# Fitting a minibinder to a response regulator

How can a small helical protein cover a broad, largely nonpolar surface while accommodating the charges and backbone groups scattered across it? That was the problem posed by this site on a response regulator transcription factor from the Bacteroidota/Chlorobiota group.

The target sequence: MITIAIVEDHQAELDGFIKELSAESDLRIVATAGTAQQARELFPPLVPEIVIVDLVLPDSTGAALIVELKAALPQTSFLVVSAYEDYDRIYSAIIAGAVGYLGKVYLKGDLAQAVREIHGGGSPMSSPIARKVINAFHVAAKPSMKISQLSEREQEVLHILATGRSYQDIASSLFISVETVRTHVRNIYRKLQVHSVSEINHSELFRPGQKSSSKK

The starting binder, 67 residues long: PMPLDFMIYIAEYALENGATEEQFERLYRNFARELEEEGAEEEGRILRFVFRLLYKERFGHDEFFRQ

Co-folded model of the target and the binder:
């Protein structure tokens, strides 16, 4: 028996979730809430296995609610179900600790399957949303064109690195120092950034310890 | 330290160039360890999520990333 709590402020959508999940003999809805405050009060004592969260709530964001609820419910898994598919909201949910993200358009019969996938240790995501996440990290417009602009040594380093080999292994394979390998890796990255006209803001967004600054 | 966007570029490059499951898993482990050693927990969660998506898209399952 998989226990589920749902926070969703639109009654018609909540009714749809309840209808789909209640049809399944292995699923049990233990609580529903229309606001983040109600969820904070109702869900912790019930210890649901899975919480389904809408990202936009009348009194909070769903991402903020996930952060708060994870503190009280460290074993609970959070599935976002949202009408929003923009990259900022998806990444906020991932950072908050959601294990899955479904677009409401893609739910027709898939919500129960997603709940079971999470119960089995999976991470459900709608295919269009999955592609948006991946596409947000594209540094280069055309990898093969960018690769031809690298030096012969830089291409060798990139090829070996892409097989999951360490800098020490690369250095040994090419008869160079580890510091020379690091220099090549830095130069590869710099060359790819310079030739990535459309994606330069994404590169800055995902540097360790830095947040993106959008100025347009 | 290697930026997260470059780690993801290398992941896609590896798959485009025929990386096996074992090679891609090793790539993930090395990058994840680098982020963990730097205390970059948020970047580590994003890395795992993106690598899992790419793995599943390419190989049809995500057993390596399960518990």
């Amino acid at each position: 028996m998989i226990t589920i709590a749902i926070v969703e402020d639109h009654q018609a959508e909540l009714d749809g979730f309840i209808k789909e999940l209640s049809a399944e003999s292995d699923l049990r809805i233990v609580a529903t809430a229309g606001t983040a405050q109600q969820a904070r009060e109702l869900f912790p004592p019930l210890v649901p296995e899975i919480v389904i969260v809408d990202l936009v709530l009348p009194d909070s964001t769903g991402a903020a609610l996930i952060v708060e609820l994870k503190a009280a419910l460290p074993q609970t898994s959070f599935l976002v179900v949202s009408a929003y598919e923009d990259y900022d909201r998806i990444y906020s949910a991932i950072i908050a600790g959601a294990v899955g993200y479904l677009g409401k358009v893609y739910l027709k019969g898939d919500l129960a399957q997603a709940v079971r996938e999470i119960h089995g240790g999976g991470s459900p995501m709608s295919s269009p949303i999955a592609r948006k996440v991946i596409n947000a990290f594209h540094v280069a417009a055309k990898p093969s064109m960018k690769i031809s602009q690298l030096s012969e040594r830089e291409q060798e380093v990139l090829h070996i690195l892409a097989t999951g080999r360490s800098y020490q292994d690369i250095a040994s394979s090419l008869f160079i120092s580890v510091e020379t390998v690091r220099t090549h890796v830095r130069n590869i990255y710099r060359k790819l950034q310079v030739h990535s006209v459309s994606e330069i803001n994404h590169s800055e967004l995902f540097r360790p310890g830095q947040k993106s600054s959008s100025k347009k | 330290p290697m930026p997260l966007d470059f780690m993801i570029y290398i992941a896609e490059y590896a798959l485009e160039n025929g990386a096996t499951e074992e090679q891609f898993e090793r790539l993930y482990r090395n990058f994840a360890r680098e982020l963990e050693e730097e205390g970059a927990e948020e970047e580590g969660r994003i890395l795992r999520f993106v690598f899992r998506l790419l793995y599943k898209e390419r190989f049809g399952h995500d057993e390596f990333f399960r518990q």

Every structure and binding effect here was inferred by computation, not observed in an experiment.

The binder met the target through three helices. A script chose the substitutions, and each variant was built on, and compared with, the current lead. Residues numbered 70 or above belong to the target, and those with lower numbers to the binder.

## 1. Y9->W / R66->L

Predicted binding to the target, given Y9->W / R66->L, stayed about level. On the first helix, Y9 had leaned on the target's L192, and the larger tryptophan also reached P143, I147, L158 and V194. In the tail, leucine settled against E117, which arginine had only grazed. Broader contact brought no clear gain, so the starting design remained the lead.

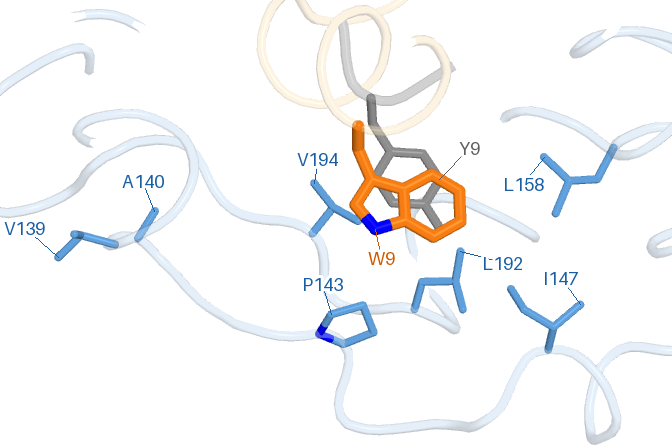
Y9->W near P143, I147, L158 and L192, with the old side chain gray, the new one orange and target residues blue. Dashes in these pictures mark polar contacts in a single prediction; the description keeps to bonds found in a majority of the models.

## 2. Y9->F / E12->F

Y9->F / E12->F was expected to strengthen the complex. F9 reached the same nonpolar pocket as tryptophan had, with a smaller ring and no polar group. F12 gave up glutamate's hydrogen bond to the target's H138 but lay across I134, F137 and H138, while the binder's E16 took over the bond. Burying more nonpolar surface plausibly helped, though neither substitution could be credited alone. This variant became the current lead.

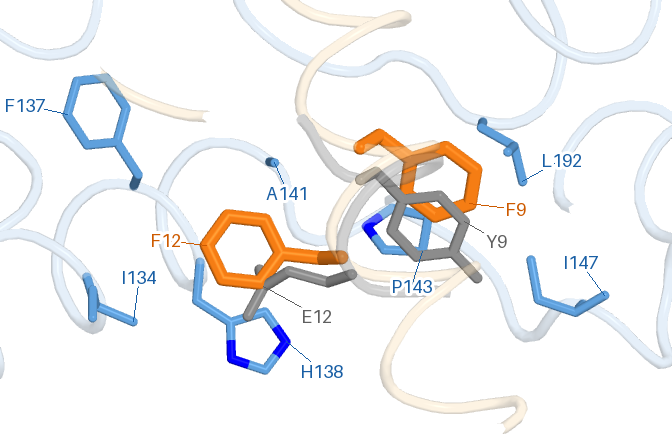
Y9->F / E12->F among the target's I134, F137, H138, I147 and L192.

## 3. F6->I / L27->P

As for F6->I / L27->P, the binder ended up binding far worse in the model. Isoleucine left the target's V185 and I188 for L192 and Q193, and neighboring D5 lost its hydrogen bond to Y189. P27 still touched G164, but proline lacks the amide hydrogen a helix needs and may have strained the second helix. Either change could have been responsible.

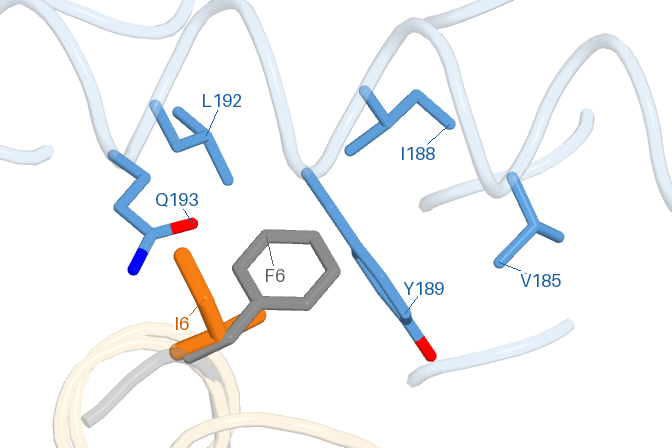
F6->I beside the target's V185, I188, Y189 and L192.

## 4. D5->N / A14->V

With D5->N / A14->V, computed binding held roughly steady. D5 had hydrogen-bonded to the target's Y189 and the backbone of S196, whereas asparagine merely brushed A141 and S196. Valine kept alanine's contact with A162. Those bonds were apparently dispensable or offset, perhaps by a new one from the binder's P1 backbone to Y189. The lead was unchanged.

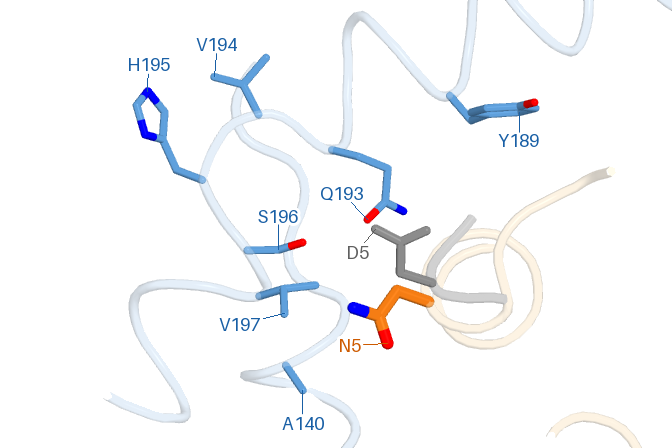
D5->N near the target's Y189, H195 and S196.

## 5. F9->E

Note that F9->E was predicted to weaken the complex. Phenylalanine had occupied the pocket formed by P143, I147, L158, L192 and V194, while glutamate touched only A141. A carboxylate is costly to strip of water, and these nonpolar walls offered it no partner, which likely explained the loss.

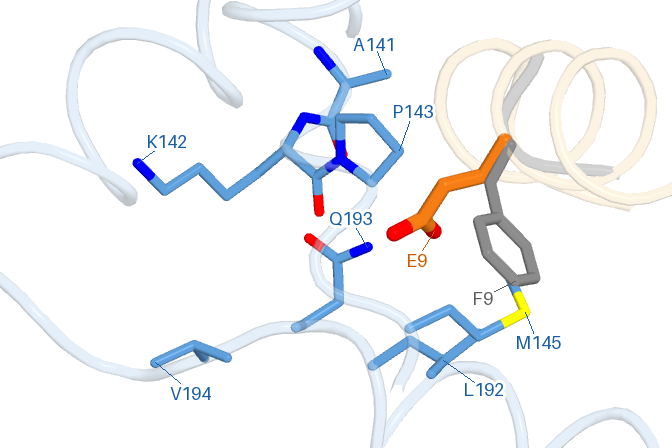
F9->E with the target's A141, P143, L192 and V194.

## 6. L4->S

As for L4->S, modelled binding ended up much as before. Leucine had rested against the target's V197, and serine found no lasting partner. That contact seemed to contribute little, and the substitution was not kept.

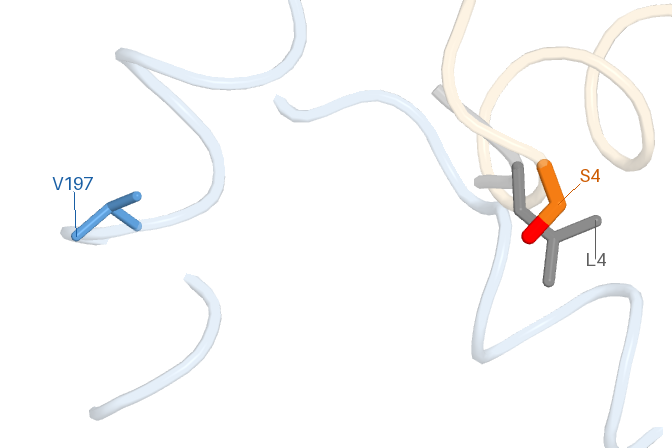
L4->S next to the target's V197.

## 7. E57->Y

Predicted binding after E57->Y stayed about level. On the third helix, glutamate and tyrosine both lay against the target's I134. The ring found nothing new to cover, and the lead kept E57.

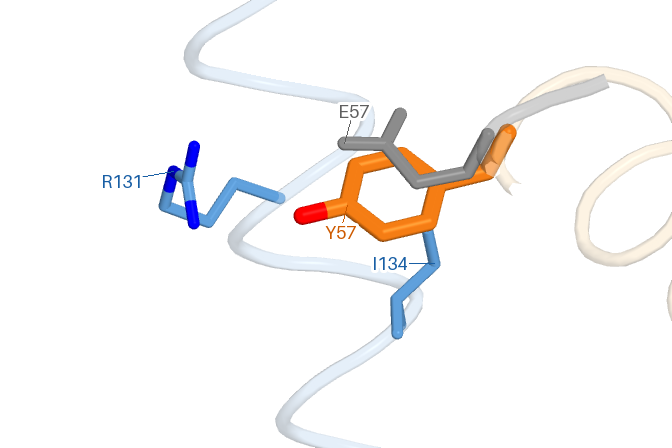
E57->Y near the target's R131 and I134.

## 8. F49->I

F49->I was expected to tighten the complex. In the third helix, phenylalanine had touched the target's I94, M125 and F137, while isoleucine met V99 instead. Elsewhere, E42 gained a salt bridge to K70 and I8 reached A141, but K56 and R66 lost their bridges to E117. The smaller side chain may have let the helix seat better, though the contacts alone did not explain the gain. I49 joined F9 and F12 in the current lead.

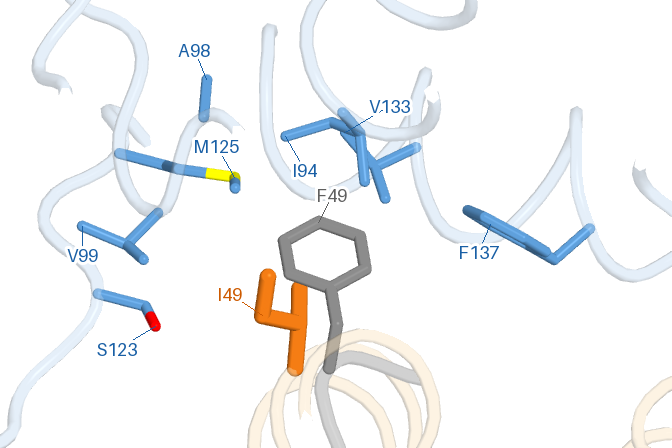
F49->I among the target's I94, V99, M125 and F137.

## 9. V50->T

As for V50->T, the binder ended up with weaker computed binding. Both side chains touched the target's F137. Threonine has nearly the shape of valine but swaps a methyl for a hydroxyl, so the likely cost was a polar group held against a nonpolar ring.

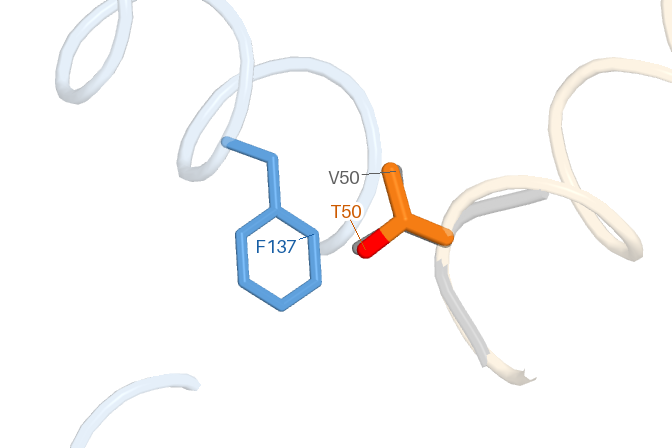
V50->T against the target's F137.

## 10. M2->F / Q23->R

Modelled binding, given M2->F / Q23->R, dropped. Near the binder's N terminus, phenylalanine made firmer contact with the target's V185 than methionine had. On the second helix, arginine kept glutamine's contact with T163 but brought a charge with no salt bridge to match. The contacts offered no clear cause.

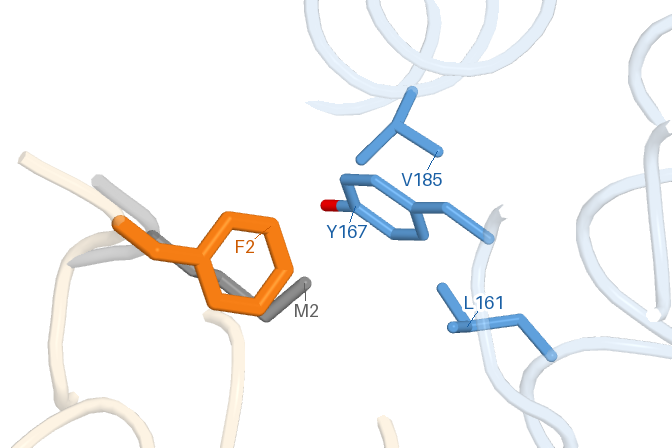
M2->F near the target's L161, Y167 and V185.

## 11. I10->R / L53->F

I10->R / L53->F was predicted to weaken the complex severely, and the binder could no longer be placed reliably. I10 had sat against the target's L161 and A162, and L53 against M125, V133 and I134. A charge at the first patch or a bulky ring at the second could have spoiled the fit, but without a trustworthy structure both remained guesses.

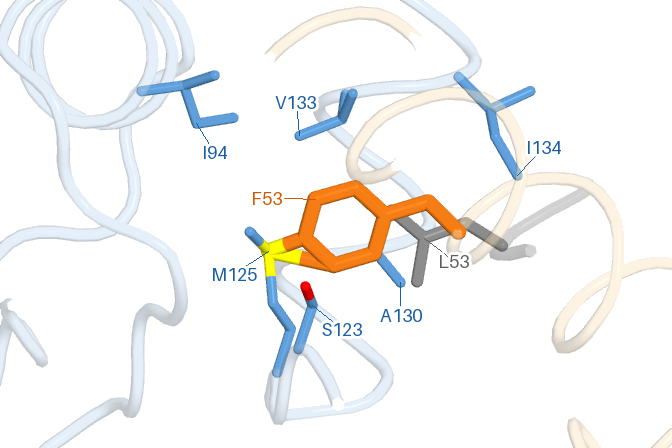
L53->F with the target's M125, V133 and I134.

## 12. V50->I

With V50->I, the binder was expected to bind about as well as before. Isoleucine, like valine, touched the target's F137. Set beside the threonine result, this suggested that nonpolar character mattered more here than a small difference in size. The lead kept valine.

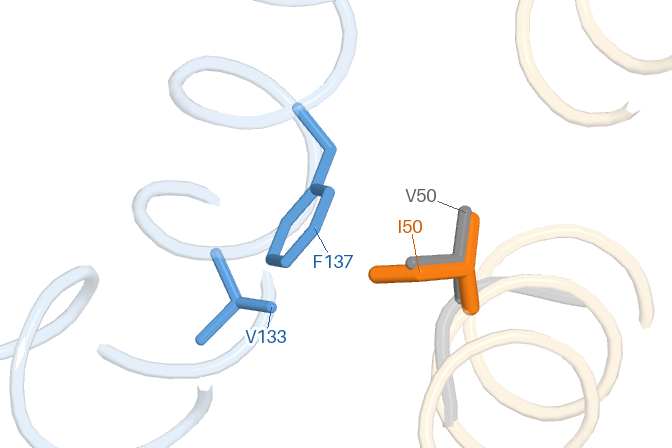
V50->I beside the target's V133 and F137.

## 13. D5->H / L27->Y

Computed binding fell with D5->H / L27->Y. Histidine abandoned the target's Y189 and S196, lying against A140 and A141 and hydrogen-bonding to Y91. Tyrosine added A162 to leucine's contact with G164. The asparagine variant had shed the same D5 bonds without clear cost, so ring bulk at either position was a more plausible cause.

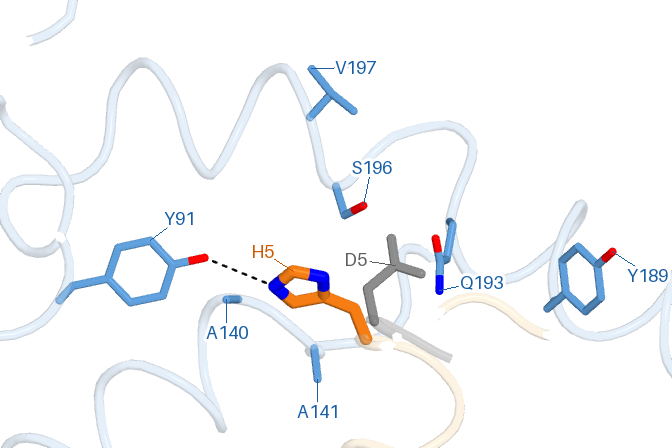
D5->H with the target's Y91, A140, A141, Y189 and S196.

## 14. F6->Y

F6->Y was expected to leave the complex essentially unchanged. Tyrosine stayed against the target's I188 and Y189 but lost V185, and D5 let go of Y189. The added hydroxyl seemed tolerated without being useful, so F6 stayed.

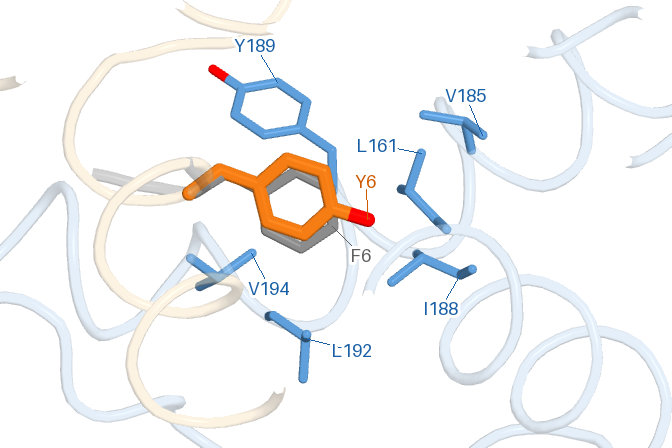
F6->Y near the target's V185, I188 and Y189.

## 15. F6->L / R26->Y

As for F6->L / R26->Y, predicted binding ended up worse. Leucine retained only Y189 of the ring's partners. On the second helix, R26 had hydrogen-bonded to the target's backbone at T163 and G164, and tyrosine touched G164 without replacing those bonds. Thinner packing and lost polar pairing could each have contributed.

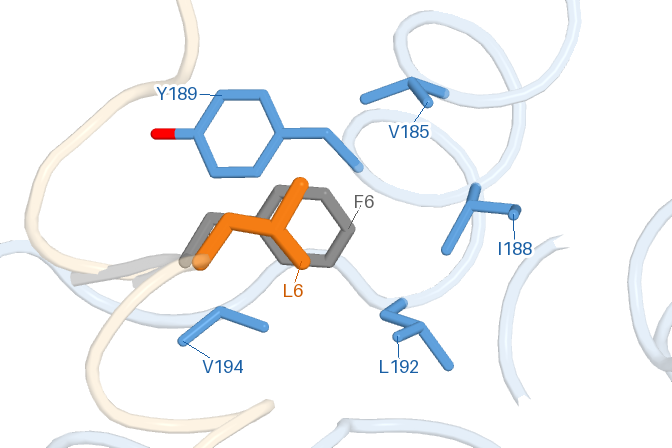
F6->L near the target's V185, I188 and Y189.

## 16. F9->H / A14->R

Modelled binding, given F9->H / A14->R, dropped sharply. Histidine touched A141 and P143 but lost the pocket's leucines, isoleucine and valine, echoing the retreat of glutamate. Arginine put a long, charged chain against A162 and T163, where a methyl had sufficed. Polarity at position 9 probably hurt, though its share could not be separated.

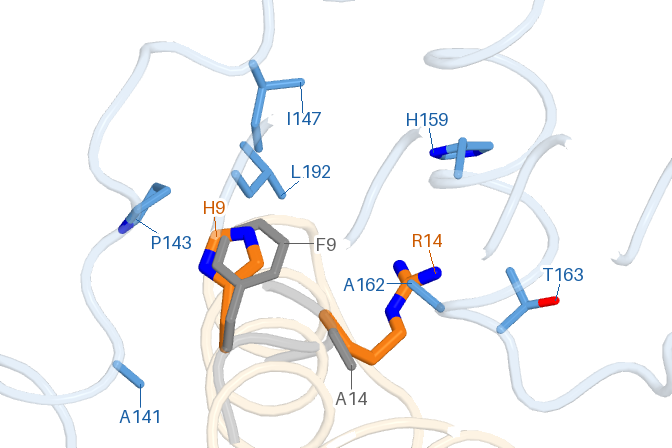
F9->H / A14->R with the target's A141, P143, I147, A162 and T163.

## 17. F12->Y / R45->P

F12->Y / R45->P was predicted to loosen the complex, and the binder moved on the target. Tyrosine left I134, F137 and H138 and only skimmed A140. Proline removed an arginine that had touched V99 and sat near the similarly charged K70, and it met Y87 instead. A distorted third helix could have displaced Y12, so the hydroxyl was not necessarily at fault.

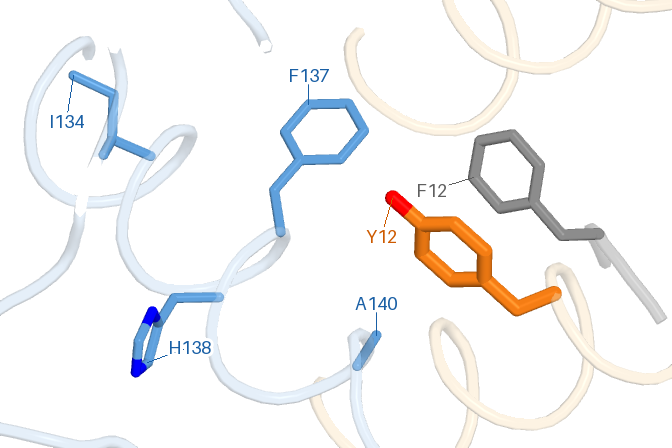
F12->Y with the target's I134, F137, H138 and A140.

## 18. F6->M / I10->V

As for F6->M / I10->V, computed binding ended up about the same. Methionine held the target's I188 and Y189, though not V185, and valine preserved the contacts with L161 and A162. Both seemed adequate nonpolar replacements, but the lead stood.

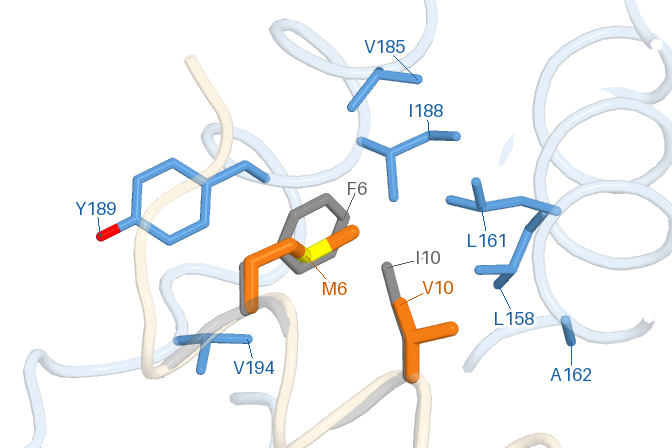
F6->M / I10->V among the target's L161, A162, I188 and Y189.

## What the target asked of a binder

The best design carried Y9->F / E12->F / F49->I. It was predicted to bind far better than the start, with a confidently modelled interface.

Its sequence: PMPLDFMIFIAFYALENGATEEQFERLYRNFARELEEEGAEEEGRILRIVFRLLYKERFGHDEFFRQ

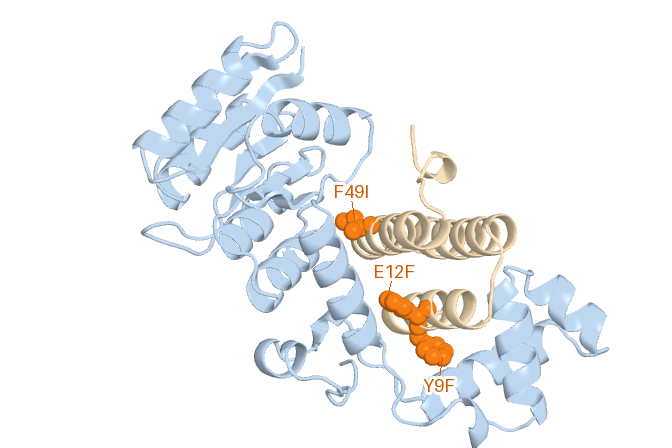
The final complex, with the target pale blue, the binder pale orange and side chains that differ from the start as orange spheres.

The predictions favored a nonpolar face on the binder's first helix: F9 in the pocket around the target's I147, L158 and L192, F12 across I134, F137 and H138, and isoleucine or valine at position 10 against L161 and A162. At position 6, phenylalanine, tyrosine and methionine all reached I188 and Y189. The variants that lost I188 fared worse, although each carried a second substitution.

On the third helix, the predictions favored isoleucine over phenylalanine at 49, beside V99, and valine or isoleucine at 50, against F137. L53 covered M125, V133 and I134, while R26 on the second helix bonded to the target's backbone, but neither was tested alone. Positions 4 and 57 appeared permissive.

The clearest things to avoid were a charge at position 9 and a hydroxyl at 50. Paired substitutions also cast suspicion on helical prolines and on arginine at 10 or 14. Overall, the predictions favored nonpolar side chains that fitted their patches over those that simply touched more of the target.